Designing a minibinder against the DUF7344 domain-containing protein from Haloprofundus

Target sequence: MAQKSNTEAVTTSRLLSSQRRVHALLALREAEAAMTLPVLVYETALREVDSPSDVTEDHLERVEITLRHVHLPKLAEFEVIRHDPDDERVSLTDDVETLESIIEAVF

Starting binder: DAAERFLSVLARRRSPETIRELREYAERDPQFLRLLELLALAGEQPVLIFAKFFERNRESLRRR

The two are predicted to dock like this:
Amino acid sequence: MAQKSNTEAVTTSRLLSSQRRVHALLALREAEAAMTLPVLVYETALREVDSPSDVTEDHLERVEITLRHVHLPKLAEFEVIRHDPDDERVSLTDDVETLESIIEAVF
Amino acid sequence: DAAERFLSVLARRRSPETIRELREYAERDPQFLRLLELLALAGEQPVLIFAKFFERNRESLRRR
């Protein structure tokens, strides 16, 4: 009981510690559908700038690298997203308990 | 339609292969289409930057 609550809070806090990871989650939630990695990368980058004109090629590359190698693996590890390395699509998991904790903390 | 405007801007500056691939993705992926439409409304520069990014990520977007 207390362990489960504390574990969820710790998991949520870890997942929310990166603004880029939070932006990726927001993009997936707003889409309410699976996204290809390049689409998710661009949507995440757009949330890091004031205007689409401020997105550069270097910015996109940096977002892609960190999403591909850091953020998406972490989100998948905690079962927040589904991402098959051979599948070009990413989506929020159907795990209602984990997702609801994240949604309430972020949204 | 904003998607056609997006592709029209690109046709002058990118290969026919890139245009065809963007169309194919837009036809089968609603989120991809929404992104194209957003960028088309934002202006020419975001459109060109996305096209370059798409071309660099062509392999990850293709079946493996």

All structures and binding effects described here are computed; none is measured.

1. What happens when the binder's Leu39 and Leu48 both change to Gln? The result is a far better predicted binder and becomes the parent sequence for the next step. Leu39 only rested against target Tyr42, whereas Gln39 also hydrogen-bonds to it and to the backbone of target Pro52. An amide suits a ring with a polar tip. Position 48 makes no lasting contact either way, so Gln39 is the likelier cause.

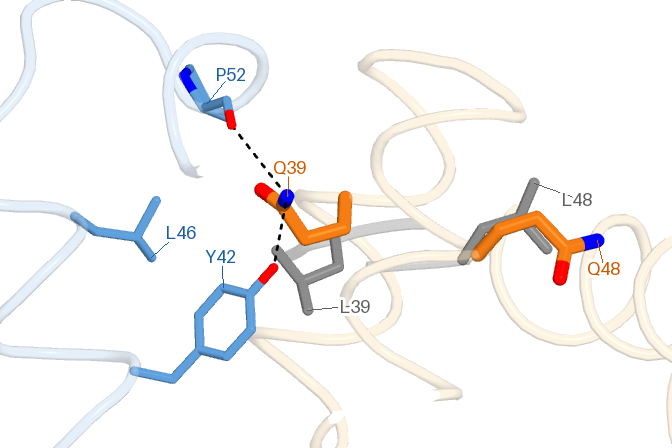
Binder Leu39 to Gln and Leu48 to Gln, with target Tyr42, Leu46 and Pro52; old side chains are gray, new ones orange and target residues blue. The close-ups each come from a single predicted structure, whose polar contacts are dashed; only those that persist from model to model count as bonds in the text.

2. How does the binder fare with Phe50 to Leu and Arg64 to Gln? The pair is predicted to be harmful and is dropped. Gln64 reaches target Thr36 and hydrogen-bonds to target Arg89, contacts that Arg64 lacked. Leu50 still meets target Tyr42, but its smaller, nonaromatic side chain may fit the ring less well.

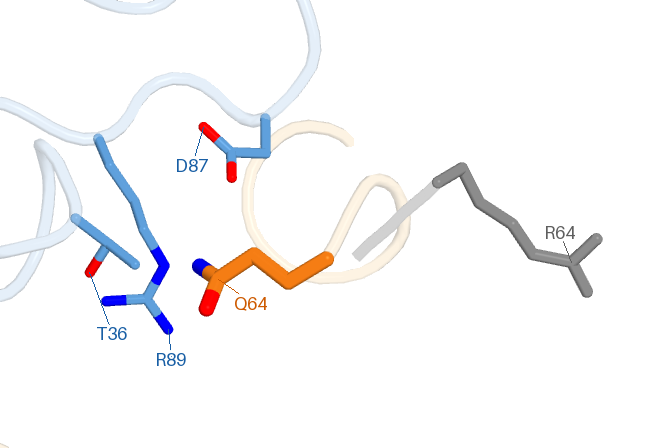
Binder Arg64 to Gln, old binder overlaid on the new pose, with target Thr36, Asp87 and Arg89.

3. What follows from Leu38 to Ile and Asn57 to Gln in the binder? They are predicted to destabilize the complex severely, so the parent stays. Leu38 lies against target Leu46 and Pro52, and Asn57 against target Pro38. Both replacements look mild, but the variant cannot be placed reliably, leaving the cause open.

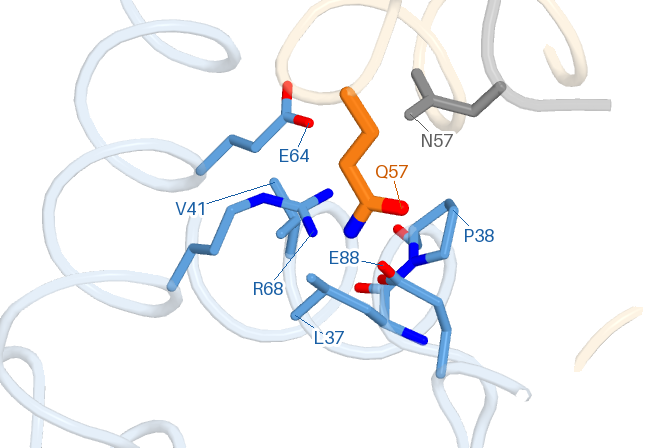
Binder Asn57 to Gln, overlaid on the parent's pose, with target Pro38, Val41 and Glu88.

4. What do Gln39 to Phe and Phe50 to Arg do to the binder? They make it a far poorer predicted binder and are discarded. Both original residues meet target Tyr42. No trustworthy pose emerges, but Phe cannot supply the glutamine's hydrogen bonds, and Arg puts a charge where two rings met.

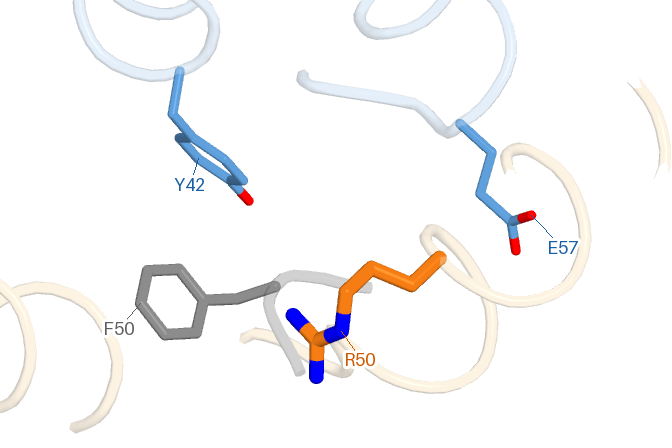
Binder Phe50 to Arg, overlaid on the parent's pose, with target Tyr42 and Glu57.

5. What if binder Ser60 to Val accompanies Arg64 to Gln? This combination is predicted to stabilize the complex and joins the parent sequence. Val60 keeps the serine's contact with target Pro38, offering it more nonpolar surface, and adds target Glu88. Gln64 again touches target Thr36 and hydrogen-bonds to target Arg89, where another arginine could be repelled. This points to Leu50 as the liability in step 2.

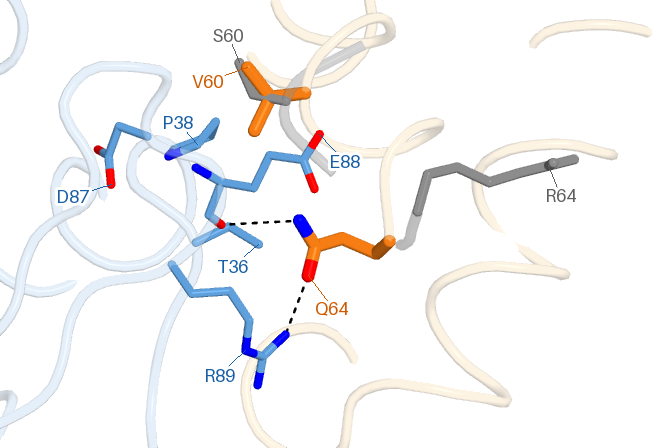
Binder Ser60 to Val and Arg64 to Gln, with target Thr36, Pro38, Glu88 and Arg89.

6. How do the binder replacements Phe50 to His and Arg63 to Asn turn out? They are predicted to be very harmful and are set aside. The variant's placement is uncertain. Histidine offers target Tyr42 a smaller, more polar ring, and neutral Asn cannot reproduce the salt bridge from Arg63 to target Glu88. Either could matter.

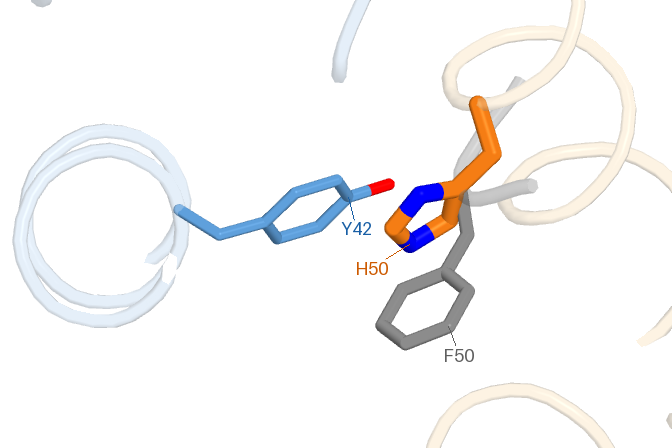
Binder Phe50 to His, overlaid on the parent's pose, with target Tyr42.

7. What comes of changing binder Leu35 to Lys and Gln39 to Tyr? Predicted binding is much poorer, and the parent stands. Leu35 nestles among target Val39, Tyr42 and Glu43. Without a dependable pose, one can only infer that lysine's charge suits this partly nonpolar spot badly, or that tyrosine cannot copy the hydrogen bonds of Gln39.

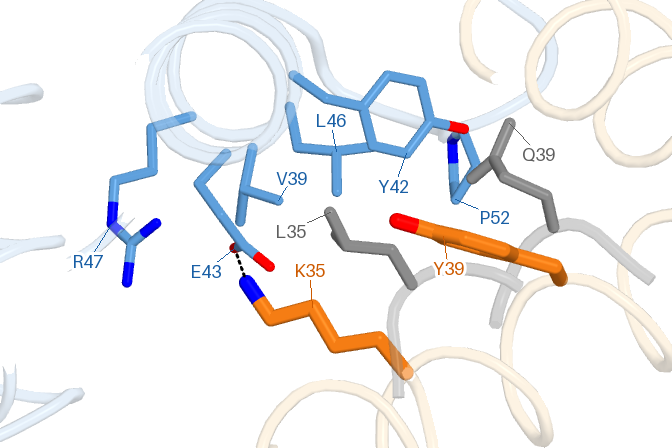
Binder Leu35 to Lys and Gln39 to Tyr, with target Val39, Tyr42, Glu43 and Pro52.

8. What is the effect of binder Gln31 to Leu with Leu35 to Ala? The complex is predicted to be strongly destabilized, so neither is kept. Gln31 touches target Ala31, while Leu35 spans target Val39, Tyr42 and Glu43. Alanine is probably too short to cover that patch, though the model yields no firm pose to show it.

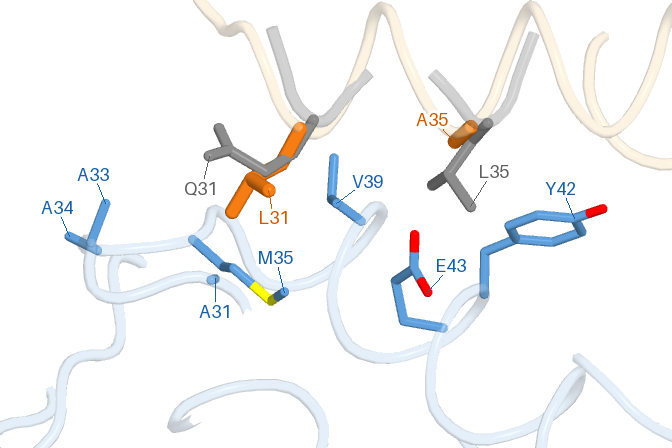
Binder Gln31 to Leu and Leu35 to Ala, with target Ala31, Val39, Tyr42 and Glu43.

9. Where do Gln45 to Glu and Phe53 to His leave the binder? It is a better predicted binder, and both replacements are carried forward. Like Phe53, His53 sits against target Val41, Tyr42 and Leu60, but its ring nitrogen also hydrogen-bonds to the backbone of target Pro38. That plausibly explains the gain, since neither residue at position 45 holds a contact here.

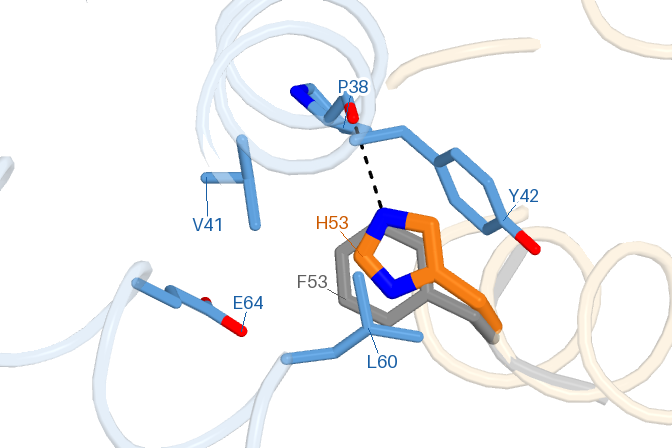
Binder Phe53 to His, with target Pro38, Val41, Tyr42 and Leu60.

10. How does the binder respond to Gln31 to His and Pro46 to Ala? The step is predicted to be harmful and is not retained. His31 trades target Ala31 for Met35 and a hydrogen bond to target Glu43. However, Ala46 loses the proline's contact with target Ser53 and only grazes Tyr42. Binder Leu35 also parts from that tyrosine, and Gln39 loses its bond to target Pro52. Removing the rigid proline may loosen this region.

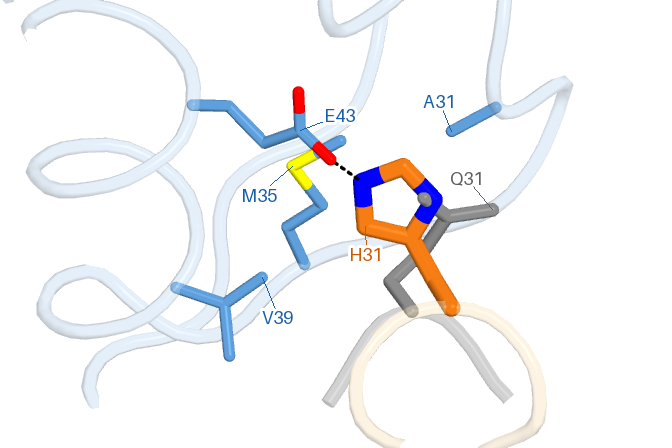
Binder Gln31 to His, with target Ala31, Met35 and Glu43.

11. What happens with binder Tyr25 to Ser and Leu35 to Tyr? This is a much poorer predicted binder, leaving the parent unchanged. Tyr25 only brushes target Thr36, Val39 and Arg89, but could support the binder's fold, while Tyr35 may crowd the leucine's site beside target Tyr42. The pose is too uncertain to tell.

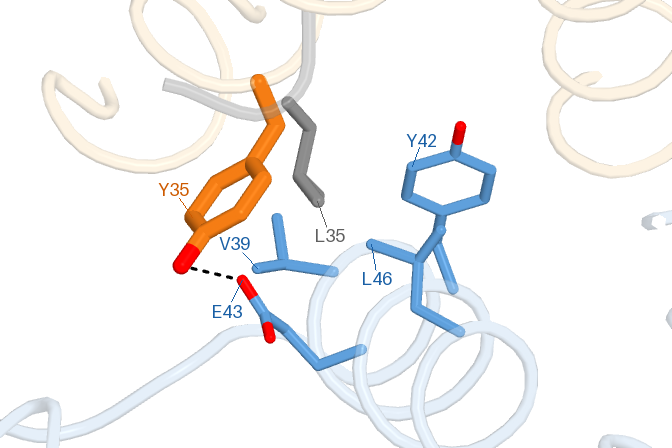
Binder Leu35 to Tyr, with target Val39, Tyr42, Glu43 and Leu46.

12. What does pairing binder Leu38 to Met with Arg63 to Asn do? It is predicted to destabilize the complex and is dropped. Met38 preserves the leucine's contacts with target Leu46 and Pro52, whereas Asn63 loses touch with the target. The missing salt bridge to target Glu88 is the likelier cost.

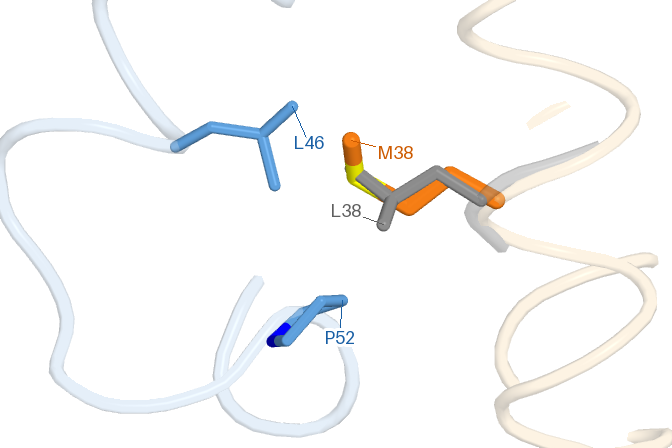
Binder Leu38 to Met, with target Leu46 and Pro52.

13. How do binder Arg56 to Thr and Arg63 to Glu perform? They are predicted to be highly harmful and go no further. No reliable pose is found. Arg56 skims target Glu61 and Glu64, and Arg63 pairs with target Glu88, so removing one positive charge and reversing another probably clashes with this acidic surface.

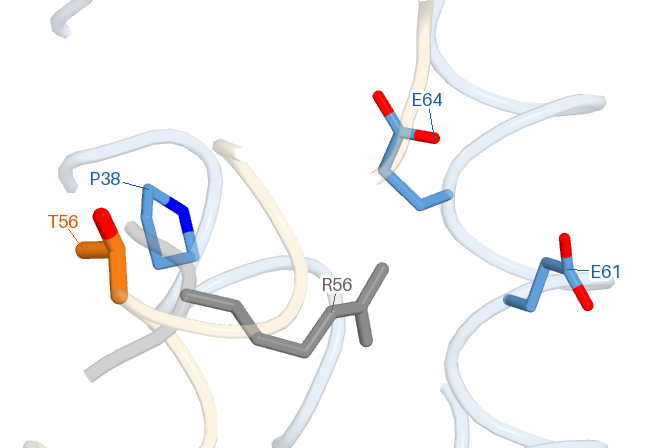
Binder Arg56 to Thr, with target Pro38, Glu61 and Glu64.

14. What if binder Asp29 to Glu is combined with Arg63 to Asn? The variant is a far poorer predicted binder, and the parent remains. Asp29 hardly reaches target Arg89, whereas the longer Glu29 forms a salt bridge with it. Asn63 again gives up target Glu88. Swapping one salt bridge for another does not explain so large a decline.

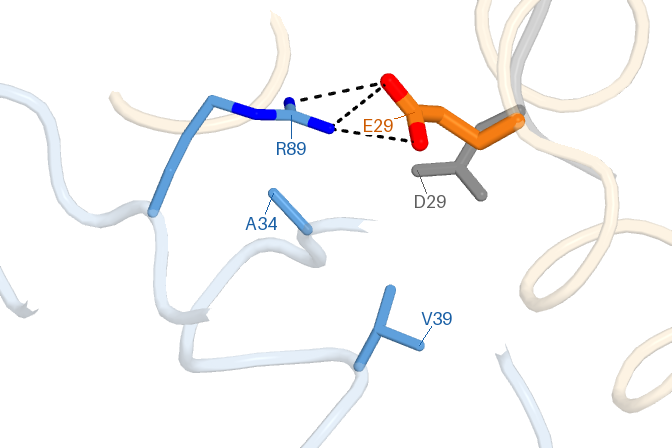
Binder Asp29 to Glu, with target Ala34, Val39 and Arg89.

15. What results from changing binder Gln39 and His53 both to Val? The change is predicted to destabilize the complex greatly and is discarded. Valine is short and cannot make the side-chain hydrogen bonds that these residues form with target Tyr42, Pro52 and Pro38. That may be why no convincing pose appears.

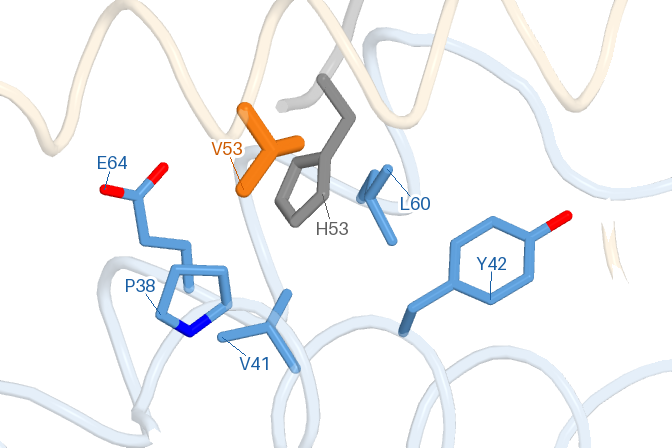
Binder His53 to Val, with target Pro38, Val41, Tyr42 and Leu60.

16. How does the binder take Leu35 to Phe and His53 to Asp? Both are left behind, as together they are predicted to be very harmful. The pose is unresolved, but Phe35 may be too bulky beside target Val39 and Tyr42, and Asp53 would replace a ring with a charge against nonpolar target Val41 and Leu60.

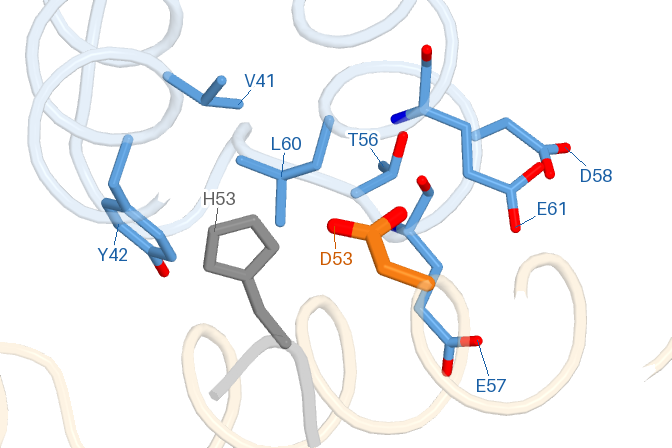
Binder His53 to Asp, overlaid on the parent's pose, with target Val41, Tyr42 and Leu60.

17. What do binder Leu38 to Ile and Leu61 to Phe bring? They are predicted to be helpful and enter the parent sequence. Ile38 keeps the contacts with target Leu46 and Pro52. Where Leu61 had no lasting contact, the larger Phe61 covers target Pro38 and Val39, taking over from binder Phe54, and probably supplies the gain. Since Ile38 is tolerated here, Gln57 becomes the main suspect in step 3.

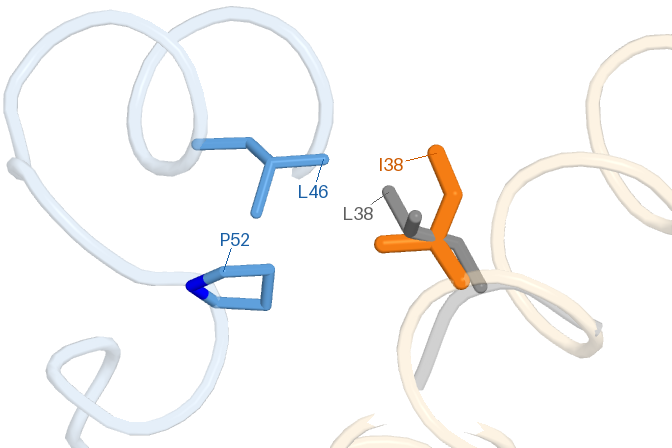
Binder Leu38 to Ile, with target Leu46 and Pro52.

18. What is the effect of binder Leu35 to Ile and Ile49 to Phe? They give a far poorer predicted binder and are not adopted. Ile35 retains target Tyr42 and Glu43 but loses Val39. Phe49 adds target Val55 to the existing Thr56 contact, while binder His53 slips off target Val41. The altered shapes may disturb the fit, though these shifts seem modest for such a loss.

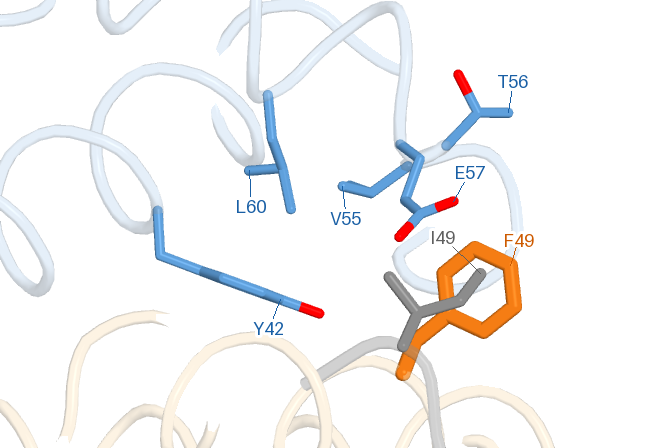
Binder Ile49 to Phe, with target Tyr42, Val55, Thr56 and Leu60.

The best design comes from step 17 and combines the replacements of steps 1, 5, 9 and 17. It is a far better predicted binder than the starting design, with a confidently modelled interface.

Final binder: DAAERFLSVLARRRSPETIRELREYAERDPQFLRLLEIQALAGEEPVQIFAKHFERNREVFRRQ

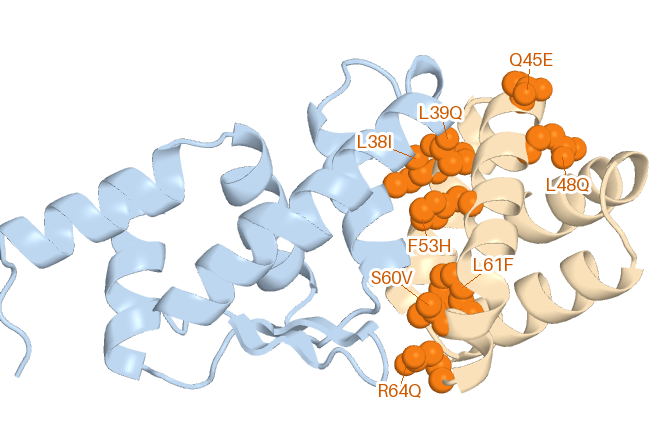
The whole final complex, target pale blue and binder pale orange, with side chains that differ from the start as orange spheres.

The predictions favor a binder that surrounds target Tyr42 with leucine at 35, a hydrogen-bonding glutamine at 39, phenylalanine at 50 and histidine at 53, whose ring also bonds to the backbone of target Pro38. They favor nonpolar Val60 and Phe61 over that proline, with Asn57 alongside, and Leu or Ile at 38 against target Leu46 and Pro52. At the edges, they favor keeping binder Pro46, a neutral Gln64 by target Arg89, and positive Lys52 and Arg63 toward acidic target residues.

Replacements came in pairs, so individual credit is inferred. Still, the predictions argue against changing the size or shape of Leu35, replacing Gln39, Phe50 or Arg63, and putting a short or acidic side chain at 53.